Q: The target is the pilus assembly protein FimV from Ectothiorhodospiraceae.

Target sequence: MALTFTSWGTATASDIQVGRYLTATDAPAPEQVQPLQVTVQMDFPSDVRHVGSALTYLLTHSGYQLEEPAKADPAMRVLLTRPLPEVHRELGPLSLENALTTLAGPTWRLVVDPAMREISYEPRAPYAESARARGQAIEADTVRDVLAPQPPTARLYGPVQLGETLGSIAEAVSPEQPARMAAALFEANPHAFFPANAPNPNQLRTGAELEIPSDEVAARYAPSRARSILRGDQ

Starting minibinder: SLHHIQQILIFLPLTLKVNGKDLKVNVPANVFVNKKTGKRKMAMIIEVKEKLSRKERRELAMKAAKRVEEKVDEILAQ

Modelled complex:
Amino acid sequence: MALTFTSWGTATASDIQVGRYLTATDAPAPEQVQPLQVTVQMDFPSDVRHVGSALTYLLTHSGYQLEEPAKADPAMRVLLTRPLPEVHRELGPLSLENALTTLAGPTWRLVVDPAMREISYEPRAPYAESARARGQAIEADTVRDVLAPQPPTARLYGPVQLGETLGSIAEAVSPEQPARMAAALFEANPHAFFPANAPNPNQLRTGAELEIPSDEVAARYAPSRARSILRGDQ
Amino acid sequence: SLHHIQQILIFLPLTLKVNGKDLKVNVPANVFVNKKTGKRKMAMIIEVKEKLSRKERRELAMKAAKRVEEKVDEILAQ
């Protein structure tokens, strides 16, 4: 049954092929997306065990990041090192902002810096001095261990949807360095581009799956080299 | 005039059988739904610890997309 080849959904093949995908004109412009108001449905993997790692995981694809704990109010260390409550291992559907508030609980106030795209937390007044004292007793290395990234994982992007480009995918998977990521994606996935004998970065195959290079690998591309690769300079 | 577009971020841990093996994966997916037409678009990342062949990657991507589409249908039916 080739029901899902042109789409991977649960609808019938004709529904998937004909009408279940947005065209480029239907997608919101980047400036119309408000990251903290986006609906999330979160099921945390079993190796996410602390509030801090849950917050980091939730923020990974949002465009926001947690303020560096070493620079933040020490009270936040108390929150970040708490065990993740079992009741919060499945959240949603709800807004990202509400998910961030829910994970912290009522004794903490969510602090948003939209200019820096940073999140932090402050203890509410009756608990503030106690939380700061307890936070100062928590070693910064202990917090870093709680927040430590999981071992590197391979990442796949796909299937590529109609209207997606190398540039739009690179922006989605690595917003901090999209040109470098686009170059890295192109070099890692030559068979995802037409023509097969001379892949063109402007001719991405719909339906392809892409191996996503690490951000570290992408960062090794000099900007001038990334531009040369993406222009096809010979 | 894009207020009828809903974005849903889905984070879904799955166990999927690929090439006779059970793979544990995490699937963050960014889904855009046009509430007027029912059309949707899905940007999906699959996080896996194993090194996979191109054929295995294709099979994994197809199966993960099916599971994410089912989850989207479940969310929208609420």

A: All structures here, and all verdicts on whether binding improves, weakens or holds, are computed rather than measured.

Q: What does Leu2His, in the binder's N-terminal loop, do?

A: It ranks higher and becomes the incumbent, the design that later replacements build on. Like leucine, histidine rests against target Pro28 and Gln32, but its polar ring also hydrogen-bonds to Gln32, which may explain the gain.

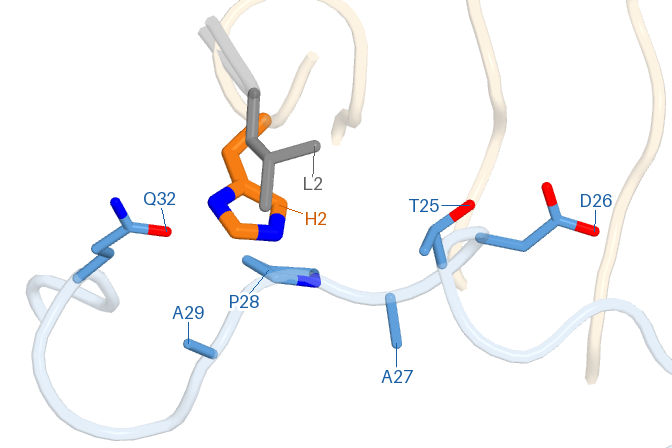
Leu2His near target Pro28 and Gln32, with the old side chain gray, the new one orange and target residues blue. Only one of the repeated predictions is pictured each time, with dashes for its possible hydrogen bonds; only those that persist from model to model count as bonds in the text.

Q: And Ile8Met, in the first strand?

A: That ranks far lower and is dropped. Either side chain only grazes target Thr39, yet the binder shifts and loses contacts with target Leu58, Tyr157 and Val173. Beta-branched isoleucine may hold the strand in shape better.

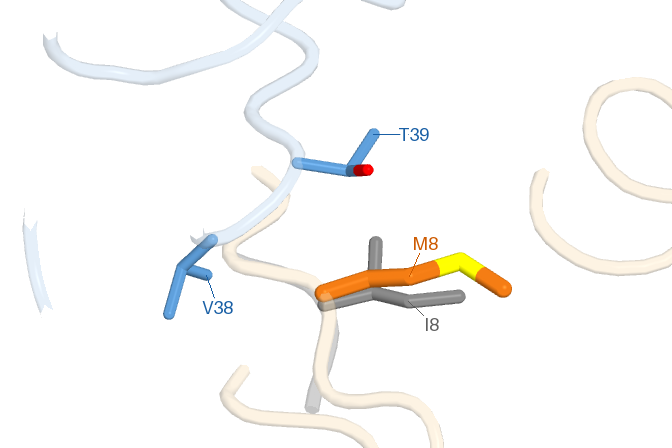
Ile8Met beside target Val38 and Thr39.

Q: How does Pro13Glu fare, further along that strand?

A: It ranks higher and is kept. Proline lies against target Asp43 and Pro45, whereas glutamate hydrogen-bonds to Asp43 through its own backbone and also bonds to the backbone of target Ser46. Restoring the backbone NH that proline lacks plausibly helps.

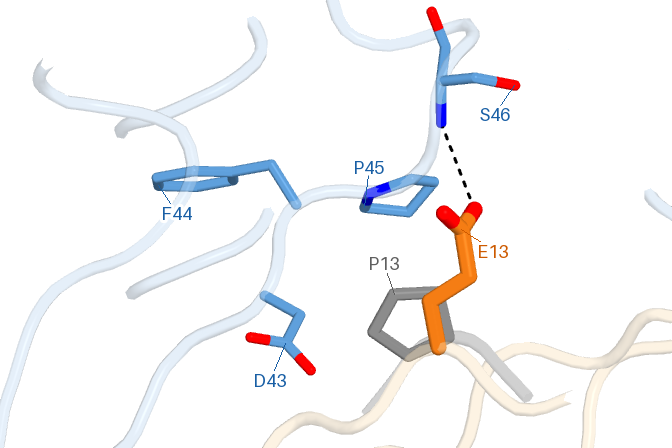
Pro13Glu with target Asp43, Pro45 and Ser46.

Q: What about Ile46Val, in the third strand?

A: The ranking hardly moves, so the incumbent stays. Both residues touch target Leu156 and pair with its backbone, suggesting that isoleucine's extra carbon adds little.

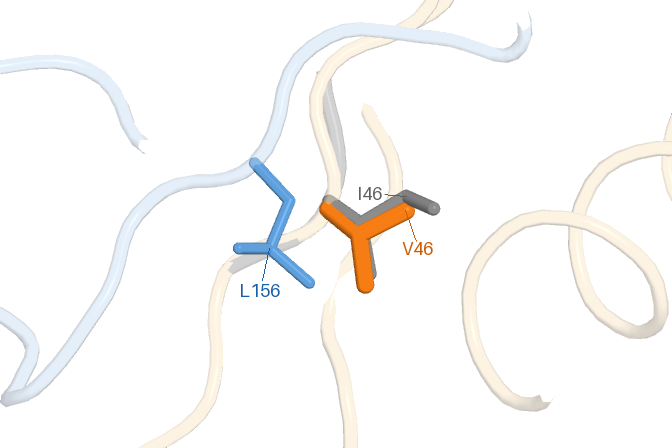
Ile46Val against target Leu156.

Q: And next door, Glu47Trp?

A: This step ranks far lower and is discarded. Glutamate lies against target Pro152 and Arg155, while tryptophan keeps only Arg155. Backbone bonds to target Asp43 and Gly158 also disappear, so the bulky ring may disturb how the strands meet the target.

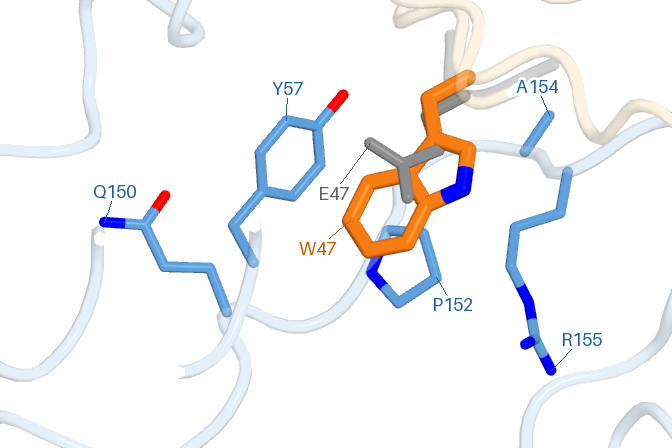
Glu47Trp near target Pro152, Ala154 and Arg155.

Q: What happens with Ala61Val, in the helix?

A: Valine ranks higher and joins the incumbent. Alanine scarcely reaches target Gly158, Pro159 and Glu209; valine settles against them and Leu156, apparently filling spare room. The binder shifts, its Arg58 forming a salt bridge with target Glu209 and its Met62 meeting target Pro159.

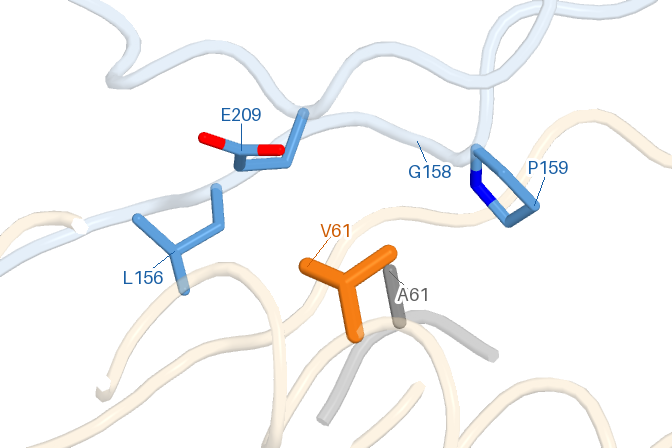
Ala61Val among target Leu156, Gly158, Pro159 and Glu209.

Q: How about Arg40Ser, in the third strand?

A: It ranks about level and is not adopted. The binder moves, but neither residue does more than brush target Gln161, so the charge seems dispensable.

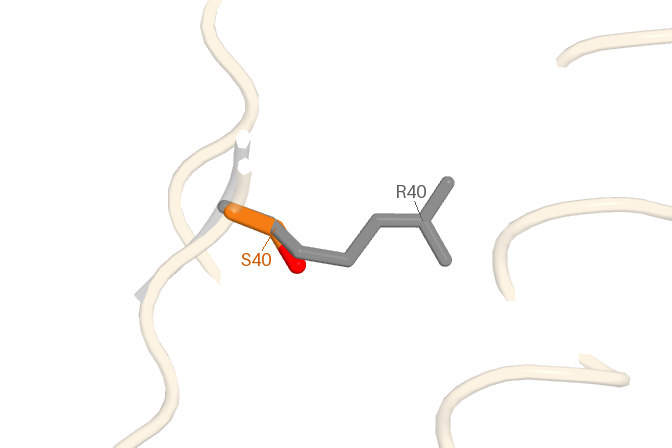
Arg40Ser, with no target residue close enough to draw.

Q: And Asn26Glu, in the second strand?

A: The design ranks lower, so asparagine stays. Contact with target Pro45 persists, but the new carboxylate sits near target Asp47 and probably repels it. Binder Lys49 loses its salt bridge to that aspartate, and binder Glu13 lets go of target Pro45 and Ser46.

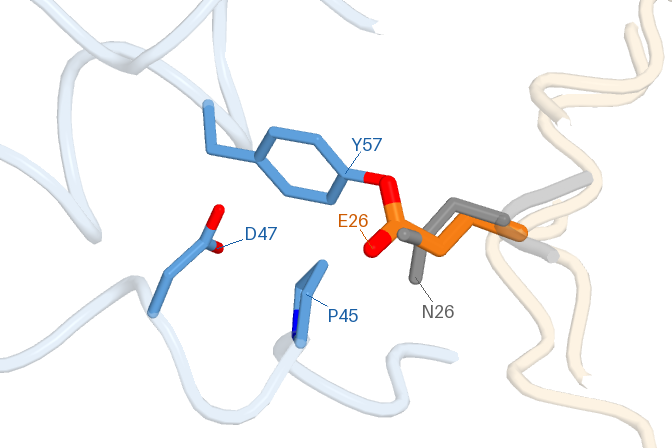
Asn26Glu near target Pro45, Asp47 and Tyr57.

Q: What does Met42Gln do in the binder's third strand?

A: It roughly ties with the incumbent, which stands. Both residues only skim target Gln161, and a neutral polar side chain appears tolerated.

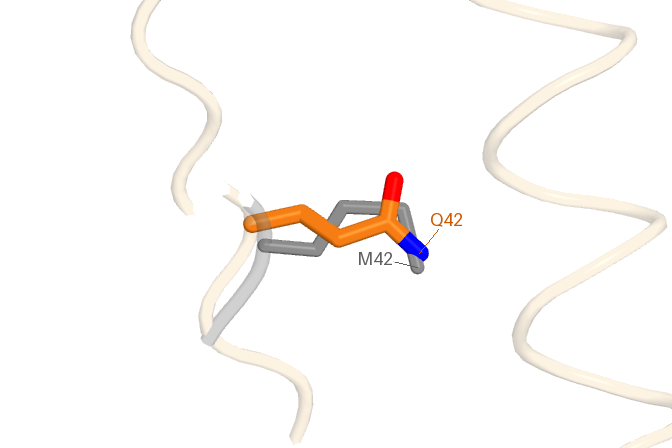
Met42Gln, with no target residue within drawing range.

Q: And Met42Glu at the same position?

A: It ranks far lower and is set aside. Its placement on the target is too uncertain for contacts to explain the drop. Since similarly shaped glutamine is tolerated, the negative charge is the likely cause.

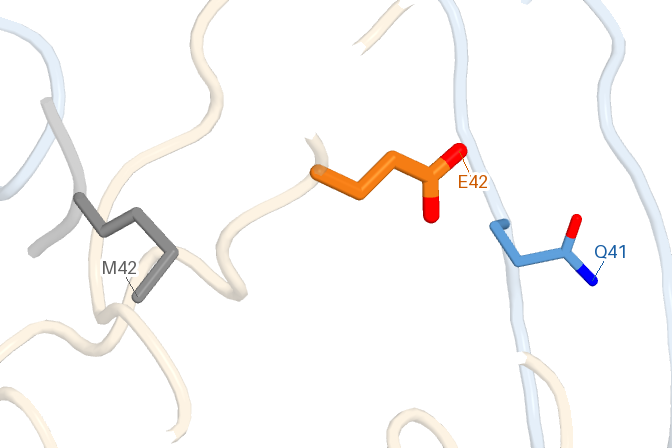
Met42Glu laid onto the earlier design's pose, near target Gln41.

Q: What about His2Asn, Glu13Asn and the second-strand replacement Pro28Asp together?

A: The rank is essentially unchanged, and none is kept. Asn2 hydrogen-bonds to the backbone of target Ala27, which histidine by now only grazes. Asn13 trades target Pro45 and Ser46 for a backbone bond to Asp43. Asp28 hydrogen-bonds to target His61, which proline hardly reaches. Gains and losses may cancel.

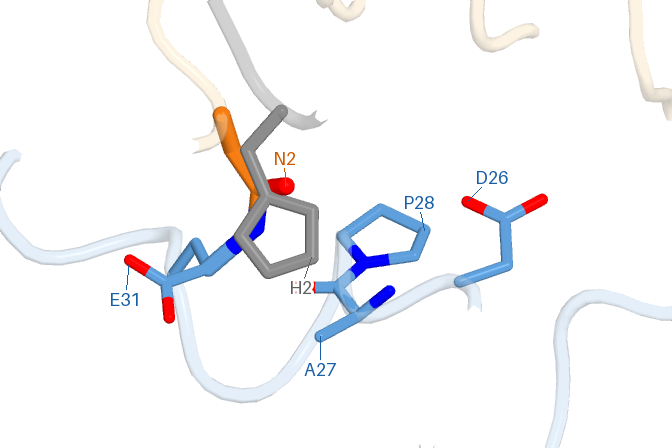
His2Asn near target Asp26, Ala27, Pro28 and Glu31.

Q: And His2Gly, Pro28Ser and Ile46Val together?

A: This combination ranks higher, and all three carry forward. Gly2 has little target contact, Ser28 gains a hydrogen bond to target His61, and Val46 preserves the pairing with target Leu156. The serine bond may help, and Ile46Val alone is neutral in the earlier step, but no single replacement can be credited.

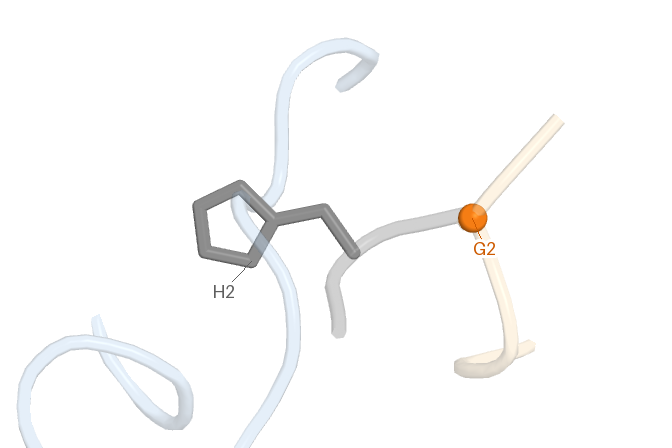
His2Gly, with the old binder laid onto the new pose and no target residue near enough to draw.

Q: How does Lys71Glu, in the helix, compare?

A: It ranks about the same, and lysine remains. Either side chain leans on target Gln41, a neutral partner that seems indifferent to the reversed charge.

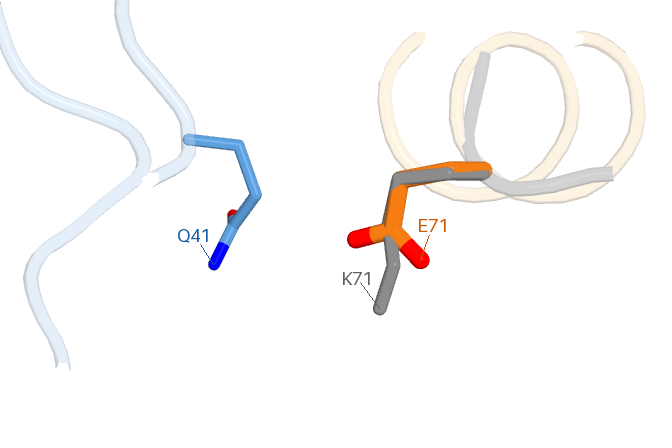
Lys71Glu beside target Gln41.

Q: What of Phe11Ser in the first strand, with Glu13Pro and Lys71Arg?

A: Together they rank lower and are rejected. Ser11 keeps the backbone pairing and hydrogen-bonds to target Tyr57, but loses phenylalanine's contacts with target Val40, Thr60 and His61. Pro13 gives up the bond to target Ser46, undoing an earlier favorable replacement. These losses may outweigh Arg71's new salt bridge with target Asp43, though their shares cannot be separated.

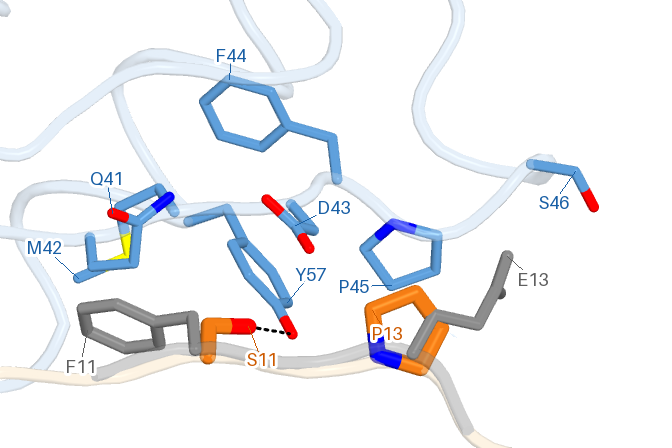
Phe11Ser and Glu13Pro along target Gln41 to Ser46, with Tyr57.

Q: And Ser1His at the N-terminus, Met44Glu in the third strand and Arg57Val in the helix?

A: That set ranks far lower, leaving the incumbent in place. Binder position 1 still has no lasting contact, Glu44 retains the backbone bond to target Gly158, and Val57 touches target Glu209 as well as Leu156. The binder shifts, but these contacts neither explain the fall nor single out a cause.

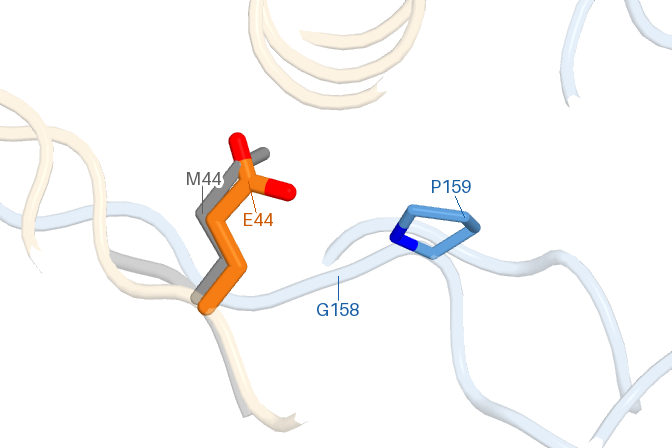
Met44Glu beside target Gly158 and Pro159.

Q: Which design ranks highest overall?

A: The one carrying Leu2Gly, Pro13Glu, Pro28Ser, Ile46Val and Ala61Val. It ranks far higher than the start, with a confidently predicted interface.

Its sequence: SGHHIQQILIFLELTLKVNGKDLKVNVSANVFVNKKTGKRKMAMIVEVKEKLSRKERRELVMKAAKRVEEKVDEILAQ

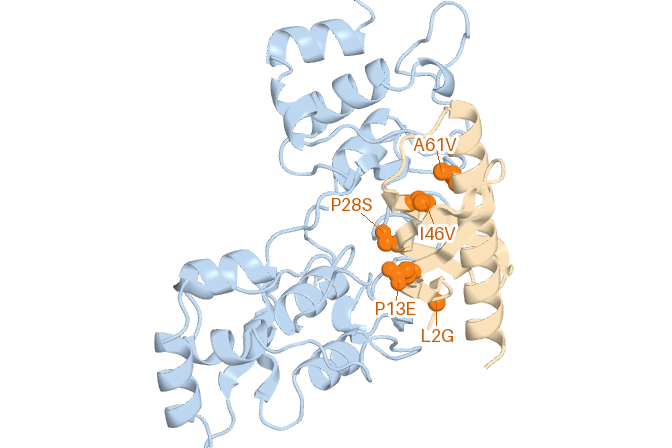
The final complex, with the target pale blue, the binder pale orange and side chains that differ from the start as orange spheres.

Q: What does this target want from a binder?

A: The predictions favor backbone pairing along two target stretches. Binder Gln7, Leu9 and Phe11 pair with target Thr39, Gln41 and Asp43, while binder Met44, Val46 and Val48 pair between target Thr153 and Gly158.

On the binder, they favor beta-branched residues at 8 and 46, glutamate over proline at 13, and probably an aromatic ring at 11. A small polar residue at 28 can reach target His61. In the helix, a compact hydrophobic valine at 61 fits against target Leu156 and Pro159, with binder Arg58 meeting target Glu209. Binder positions 40 and 71 look permissive.

They disfavor methionine at binder position 8, tryptophan at 47, and negative charge at 42 or at 26, which lies close to target Asp47.